Mutating a nanobody against a DUF1573 protein from Alistipes indistinctus

The surface this nanobody covers is a patch of strands and loops on a DUF1573 domain-containing protein from Alistipes indistinctus. It mixes valines and prolines with polar and charged side chains. All structures and outcomes here are computed predictions, and none comes from an experiment.

Target, possibly one domain of the full protein: MKRLSLILLLLFAAWGGLRAQPALTLLQKGYDLGSIPEDGGTVSRVYTFRNSGNAPLVVVRAETSCTCTKADISKKPVMPGQEGTVTVTYNPRRQHGAFNKAISIYTNVPGARYVVTLRGEVTVR

Starting nanobody: QVQLVESGGGLVQPGGSLRLSCAASGFTLSDAIASWVRQAPGEGFEWVSSIWLDGETADGDSAKGRFTTSRDDAKNTLYLQMSNLQPEDTGVYYCATVIILDPYRPLNSWGQGTQVTVSS

This is the structural model for those sequences.
């Protein structure tokens, strides 16, 4: 029997993995707010990303580490080649000193977690 | 095994109506974000509408005011009720799902599509 038959079987098995997939490319990875006053109200920043894949991209959830930081996501899927956003709002009230917040973005891209950052310093009176 | 099967497409006259179905098997549809996506010949994919786990819907510009997306949990089936169809609505309509079993491991599924043709 020819060894070519075994090679063809292996190539056929690998072919089944070529499916349409979303992919996320971050256009902004972080913001530095500089010094902000504790009593100055909330501050918002928009993180833009592109669907660099060939299937619809959905942001499923965004997680923050504290109630001082809120992430808002859209329920609108992002088509291939289009841009989407995540809006992060920081509340400096009852905070002080330097901060560096990470926001974890979960999508329908298998095996991937995307992280953006928001840093700065809260000044008290 | 996850499977999505679209049906209900066909040829209709302008102004007509169609109801598309997407039968899901191998998972519970209410555990997924489910979407209708369409593709006209030679065009990219266009998002039509989505329904989220809690039943909240979101519509694309093409669907607004004309199409209604719904989910029947007892039949594990997604529906798209289309009305006032126009020739520009012609295309292959796909059911796509994101199954959320693990925060790090979403599962994507697509059906094979159903053809909608609107011609005078």
């Amino acid at each position: 029997m020819k060894r070519l038959s075994l090679i063809l079987l292996l190539l056929f098995a690998a072919w089944g993995g070529l499916r349409a997939q979303p992919a996320l490319t971050l256009l902004q990875k972080g913001y530095d707010l500089g010094s902000i006053p504790e009593d100055g109200g909330t501050v918002s920043r928009v993180y833009t990303f592109r669907n660099s894949g060939n299937a619809p991209l959905v942001v499923v959830r965004a997680e923050t580490s504290c109630t001082c930081t809120k992430a808002d996501i859209s329920k609108k899927p992002v088509m291939p080649g289009q841009e989407g956003t995540v809006t992060v709002t920081y509340n400096p009230r009852r905070q002080h000193g330097a901060f560096n917040k990470a926001i974890s973005i979960y999508t329908n891209v298998p095996g991937a977690r995307y992280v953006v950052t928001l840093r700065g310093e809260v000044t008290v009176r | 095994q996850v499977q999505l099967v679209e049906s209900g497409g066909g040829l209709v006259q302008p102004g007509g109506s169609l109801r598309l179905s997407c039968a899901a098997s191998g998972f519970t549809l209410s555990d997924a974000i489910a979407s209708w996506v369409r593709q006209a010949p030679g065009e990219g994919f266009e998002w039509v509408s989505s329904i989220w786990l809690d039943g909240e819907t979101a519509d694309g510009d093409s669907a607004k005011g004309r199409f209604t997306t719904s989910r029947d949990d007892a039949k594990n089936t997604l529906y798209l009720q289309m009305s006032n169809l126009q020739p520009e609505d012609t295309g292959v309509y796909y059911c796509a799902t994101v199954i959320i079993l693990d925060p790090y491991r979403p599962l994507n599924s697509w059906g094979q599509g159903t053809q909608v043709t609107v011609s005078s």

Numbering runs sequentially along each chain, without an antibody scheme. Both chains have an N108, so I specify which I mean. Every mutation is in the binder, and each variant is made from and compared with the parent, the best design so far.

At the start, the binder's framework W47 lies against target K76, P77 and M79, and its W110 against target A55 and P56. CDR2 meets target V58 and K75, while CDR3 reaches target V60, Y106 and N108.

1. Three CDR3 mutations come together: I to W at position 100, P to H at position 106 and N to S at position 108. The variant is predicted to bind more weakly. In the parent, I100 touches target V60 and the other two residues meet target N108. The variant cannot be placed reliably, so its contacts are unknown and no single mutation can be blamed.

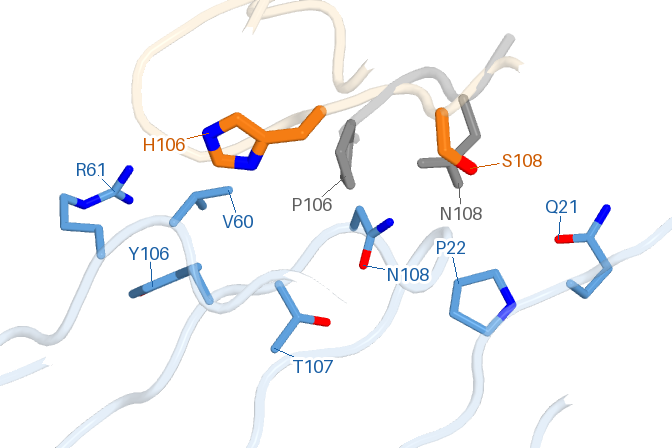
P to H at position 106 and N to S at position 108 near target V60, Y106 and N108, with old side chains gray, new ones orange and target residues blue. The close-ups each come from a single predicted structure, whose polar contacts are dashed; the text goes by what most predictions agree on, which may be fewer bonds.

2. With D to Y at position 54 in CDR2 and S to N at position 109 in CDR3, predicted binding is about unchanged. The old residues only graze target K75 and R19, respectively, and the new ones make no lasting contact. CDR3 picks up contacts with target Y106, V109 and G111, to no net benefit, and the parent stays.

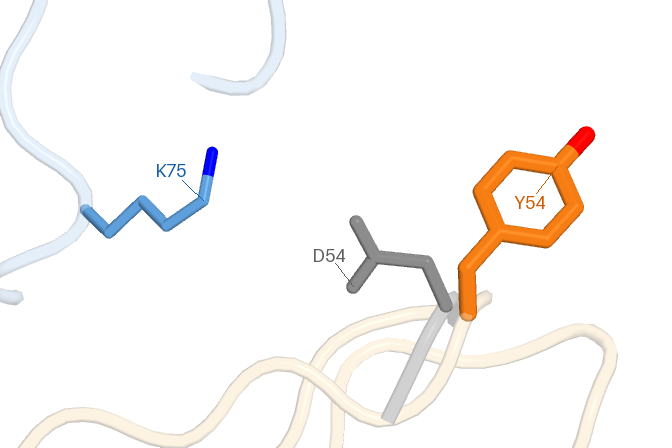
D to Y at position 54, beside target K75.

3. Changing I to V at position 100 and N to S at position 108 is predicted to weaken binding. Valine still reaches target V60, but serine hardly meets target N108, whose backbone and side chain both hydrogen-bond to the parent's asparagine. The binder shifts, loosening its E56 from target K75 and its P106 from target N108. Serine may be too short, though the valine could contribute too.

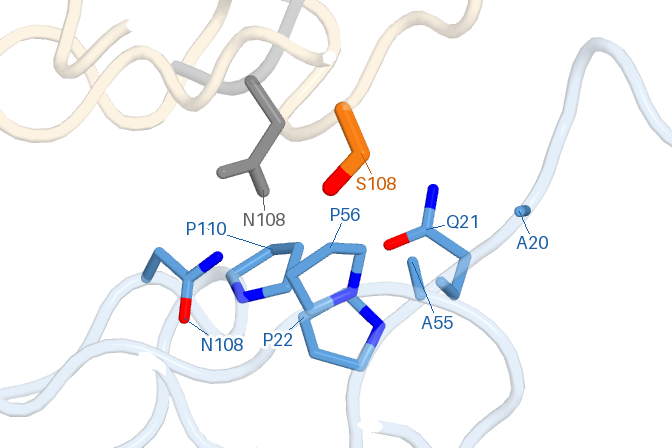
N to S at position 108, with target Q21, P22, P56 and N108.

4. This variant carries E to I at position 56 and N to P at position 108, and is predicted to bind far more weakly. Its placement is uncertain. Chemically, isoleucine cannot replace the salt bridge from binder E56 to target K75, and proline lacks the amide that bonds to target N108, so either could be costly.

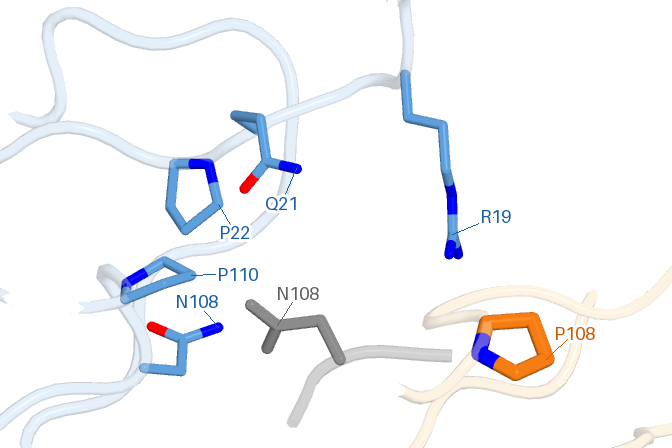
N to P at position 108, overlaid on the parent's pose near target Q21, P22, N108 and P110.

5. On its own, N to Q at position 108 is predicted to weaken binding. Glutamine keeps the amide and adds just one methylene, yet the model no longer settles on a binding arrangement. I infer that the hydrogen bonds to target N108 depend on asparagine's exact reach.

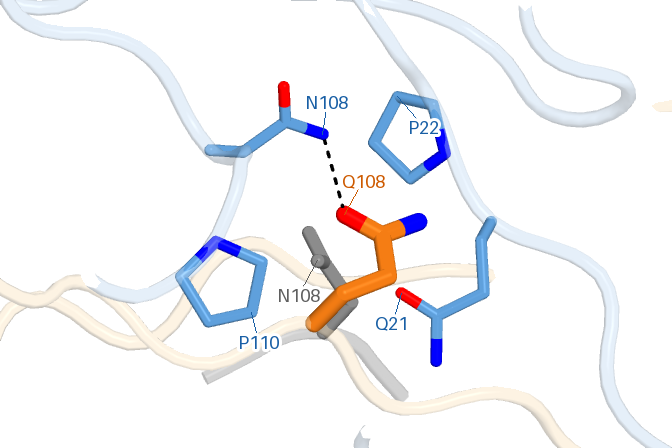
N to Q at position 108, among target Q21, P22, N108 and P110.

6. Combining E to N at position 56, P to Y at position 103 and N to Y at position 108 gives a variant predicted to bind much more weakly. The parent's P103 only skims target R61 and Y106, but the other two mutations remove the charge facing target K75 and the amide facing target N108. Those are plausible causes, although there is no trustworthy placement to check them against.

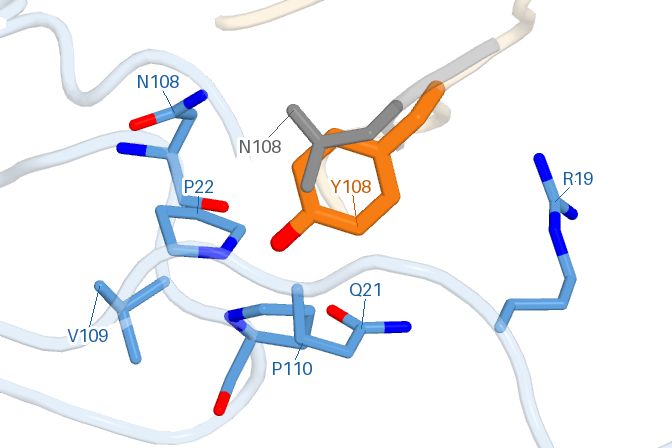
N to Y at position 108, overlaid on the parent's pose near target Q21, P22, N108 and P110.

7. Next come S to L at position 35 in CDR1 and P to R at position 103 in CDR3. Together they are predicted to strengthen binding greatly. Where serine just brushes target P77, leucine rests against both P56 and P77, a good nonpolar match for proline rings. Arginine turns a marginal contact into a salt bridge with target E63 and lies against target Y106. Binder Y104 also gains a backbone hydrogen bond to target G111. The mutations share the credit, and this becomes the parent.

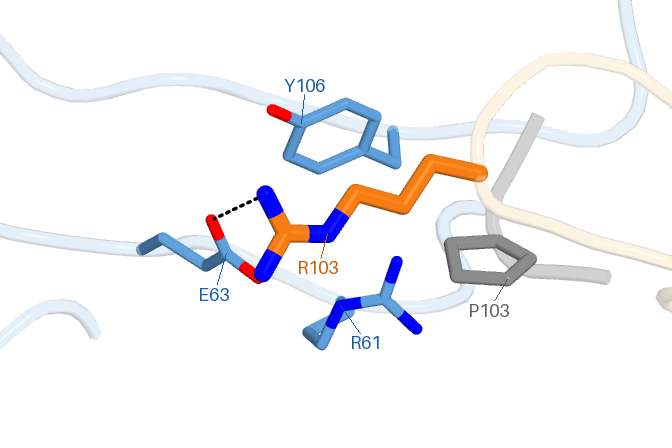
P to R at position 103, with target R61, E63 and Y106.

8. The variant with W to I at position 52 and P to L at position 106 is predicted to bind more weakly. In CDR2, tryptophan spans target V58 and K75, whereas isoleucine reaches only K75. Leucine keeps target N108 and trades P110 for V60, while the neighboring CDR3 residues lose contacts with target Y106, G111 and R113. New contacts with target V58 and R61 apparently do not compensate.

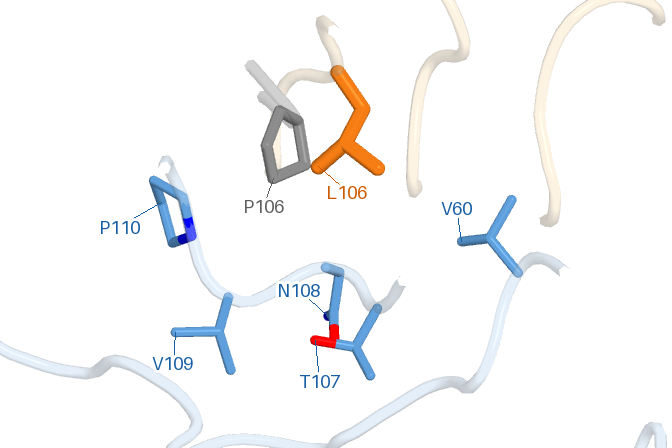
P to L at position 106, near target V60, T107, N108 and P110.

9. D to P at position 54, R to N at position 103 and N to D at position 108 are together predicted to weaken binding. Position 54 has little contact to lose, but N103 gives up target E63 and Y106, and D108 sits only loosely by target N108. Aspartate has asparagine's size without its donor group, which may explain the missing hydrogen bonds.

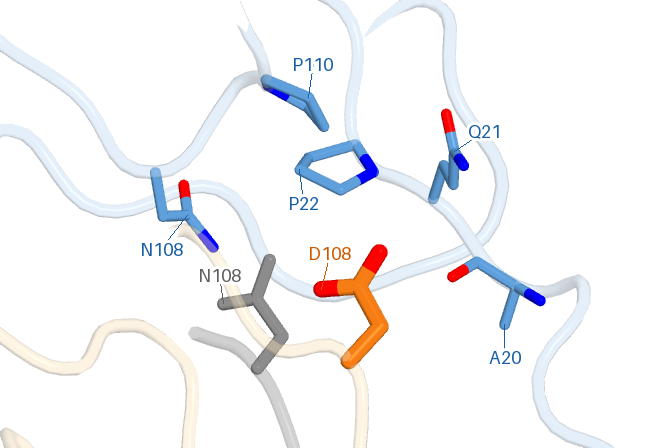
N to D at position 108, with target Q21, P22, N108 and P110.

10. With D to N at position 54 and P to G at position 106, the nanobody is predicted to bind more weakly. Neither new residue holds a contact. Proline's contacts with target N108 and P110 disappear, and binder Y104 leaves target Y106. Glycine may make CDR3 too flexible, though it is not tested alone.

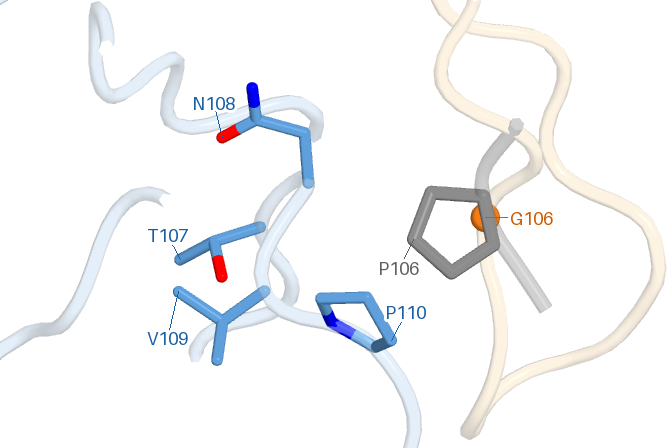
P to G at position 106, near target T107, N108, V109 and P110.

11. Mutating L to H at position 35 and S to D at position 50 is predicted to weaken binding sharply. Histidine keeps target P77 but exchanges P56 for V58, and binder W110 loses target A55. In CDR2, aspartate comes near target K75 and K76 without forming a salt bridge. A polar ring and an unpaired charge may both be expensive to bury here.

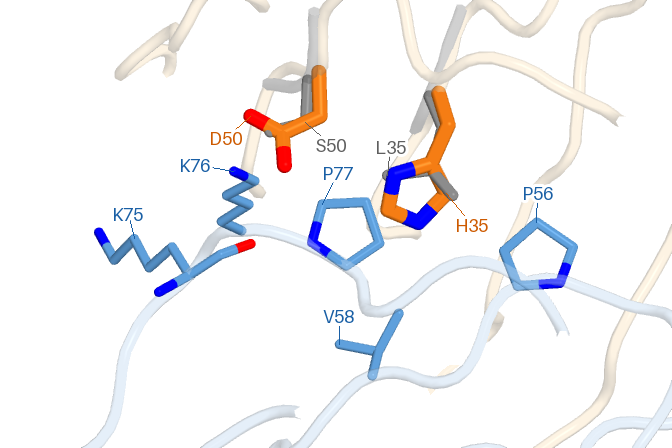
L to H at position 35 and S to D at position 50, with target P56, V58, K75, K76 and P77.

12. A lone mutation, P to T at position 106, yields a variant predicted to bind more tightly. Threonine itself only brushes target V60, T107 and N108, less contact than proline makes. Elsewhere, binder W52 gains target V60, binder V98 gains target V58, and binder R103 hydrogen-bonds to the backbone of target R61, while some contact with target Y106 and G111 goes. The loop may settle better, but the contacts do not fully explain the gain. T106 is carried forward.

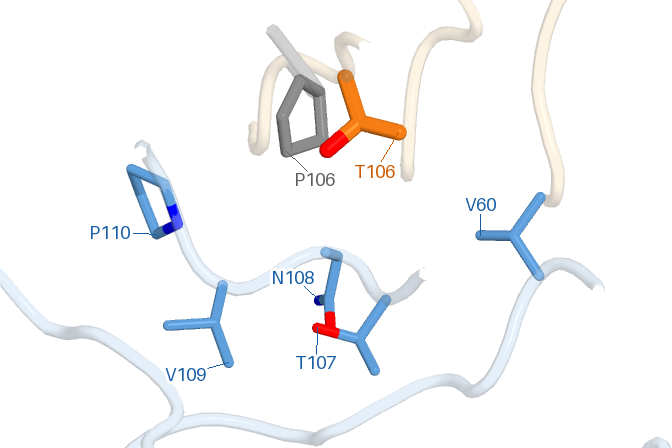
P to T at position 106, near target V60, T107, N108 and P110.

13. A to Q at position 58, Y to E at position 104 and L to Q at position 107 are jointly predicted to strengthen binding. In CDR2, glutamine reaches target K75, which alanine does not. Glutamate keeps tyrosine's contact with target Y106, and its charge may suit nearby target R61. Position 107 stays off the target, and binder W52 loses target V58. The individual contributions are unresolved, and all three mutations enter the parent.

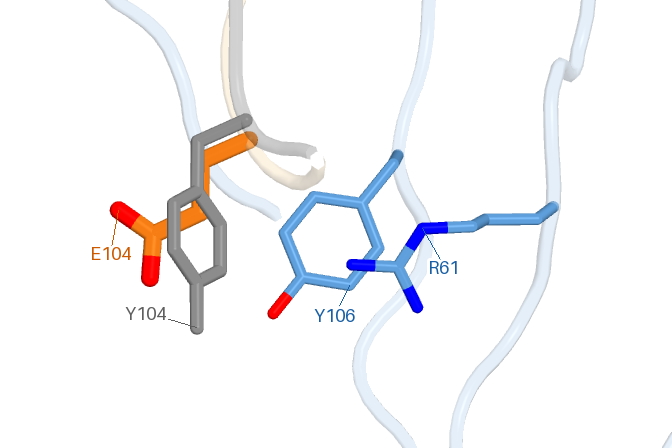
Y to E at position 104, beside target R61 and Y106.

14. This variant has I to F at position 100, R to N at position 103 and T to V at position 106. It is predicted to bind more weakly. Phenylalanine still touches target V60, but N103 loses the salt bridge to target E63. Valine meets target N108 and P110, yet lacks threonine's hydroxyl and drops the hydrogen bond that T106 makes to the target T107 backbone in this parent. The parent's bonds from W52 and D54 to target K75 also go, so several polar losses may add up.

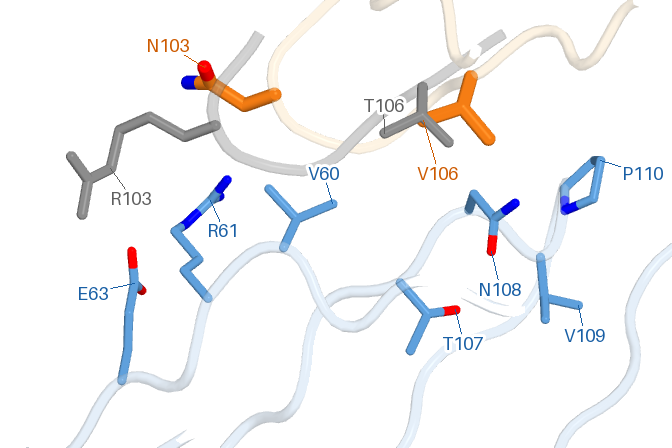
R to N at position 103 and T to V at position 106, with target R61, E63, T107 and N108.

15. By itself, L to H at position 35 is predicted to weaken binding. As in variant 11, histidine holds target P77 but misses P56, and here binder D54 also loses its salt bridge to target K75. This suggests that a nonpolar side chain spanning both prolines fits the spot better.

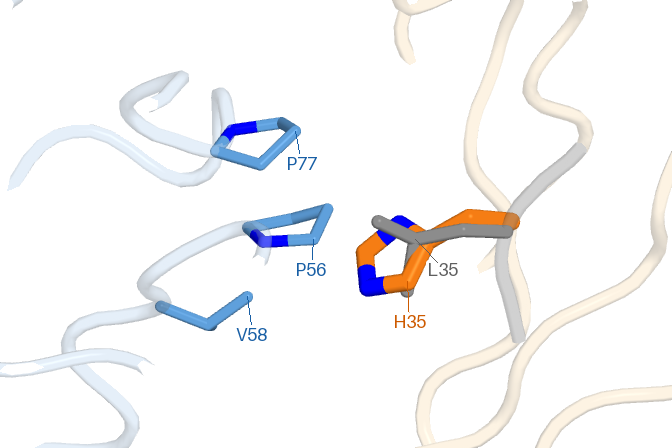
L to H at position 35, with target P56, V58 and P77.

16. With D to E at position 54, E to Y at position 56 and V to M at position 98, the variant is predicted to bind far more weakly. Both CDR2 salt bridges to target K75 vanish, even though position 54 remains acidic, and binder R103 loses contact with target R61. In CDR3, methionine adds target P56 to valine's contacts with V58 and N108. That extra packing seems a poor exchange for the charge pairs.

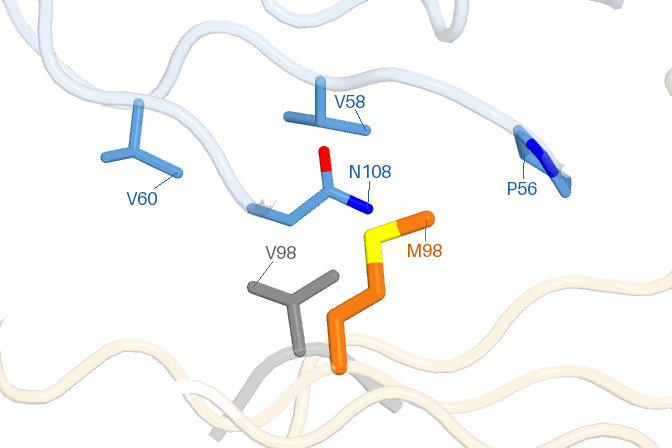
V to M at position 98, among target P56, V58, V60 and N108.

17. R to Y at position 103, T to D at position 106 and N to M at position 108 give a variant predicted to bind more weakly. Tyrosine replaces the salt bridge to target E63 with a hydrogen bond, and aspartate swaps the bond to target T107 for a salt bridge to target R61. Both look reasonable, but methionine forfeits the hydrogen bonds to target N108 and may mask any benefit.

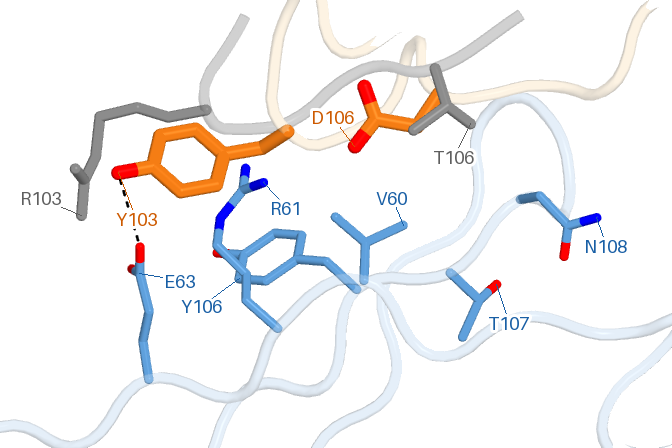
R to Y at position 103 and T to D at position 106, with target R61, E63, Y106 and T107.

18. The pair W to F at position 52 and R to K at position 103 is predicted to weaken binding. Phenylalanine still touches target K75, but loses target V60 and, lacking the indole NH, the hydrogen bond to K75's backbone. Binder D54 and E56 also loosen from K75. Lysine keeps the bond to target R61's backbone but not the salt bridge to target E63, suggesting that positive charge alone is insufficient.

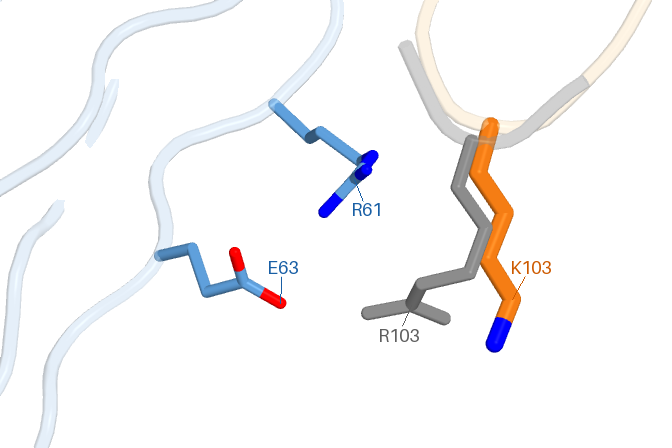
R to K at position 103, beside target R61 and E63.

The best design is variant 13, which carries L35, Q58, R103, E104, T106 and Q107. Its interface is modelled with confidence, and it is predicted to bind far more tightly than the start.

Final nanobody: QVQLVESGGGLVQPGGSLRLSCAASGFTLSDAIALWVRQAPGEGFEWVSSIWLDGETQDGDSAKGRFTTSRDDAKNTLYLQMSNLQPEDTGVYYCATVIILDRERTQNSWGQGTQVTVSS

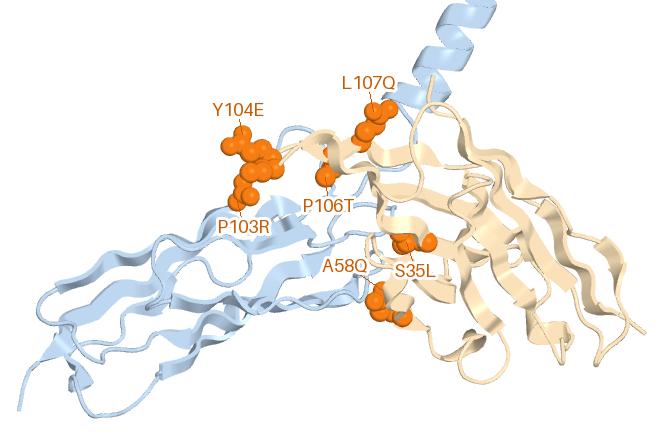
The whole final complex, with the target pale blue, the binder pale orange and side chains that differ from the start as orange spheres.

For this target, the predictions favor a nonpolar center bordered by precisely placed polar groups. Binder L35 covers target P56 and P77, while binder V98 and I100 meet target V58 and V60. The framework tryptophans W47 and W110 add contact but are never varied.

Around target K75, the favored binder residues are tryptophan at 52, acids at 54 and 56, and glutamine at 58, although an earlier parent tolerates tyrosine at 54. In CDR3, the predictions prefer arginine at 103 for target E63, threonine at 106 beside target T107, and asparagine at 108 for target N108. Single mutations directly support only L35, T106 and N108, so the other preferences are less certain.

The predictions argue against histidine at binder position 35, a smaller side chain at 52, losing the charge at 56, and replacing the asparagine at 108, even with glutamine.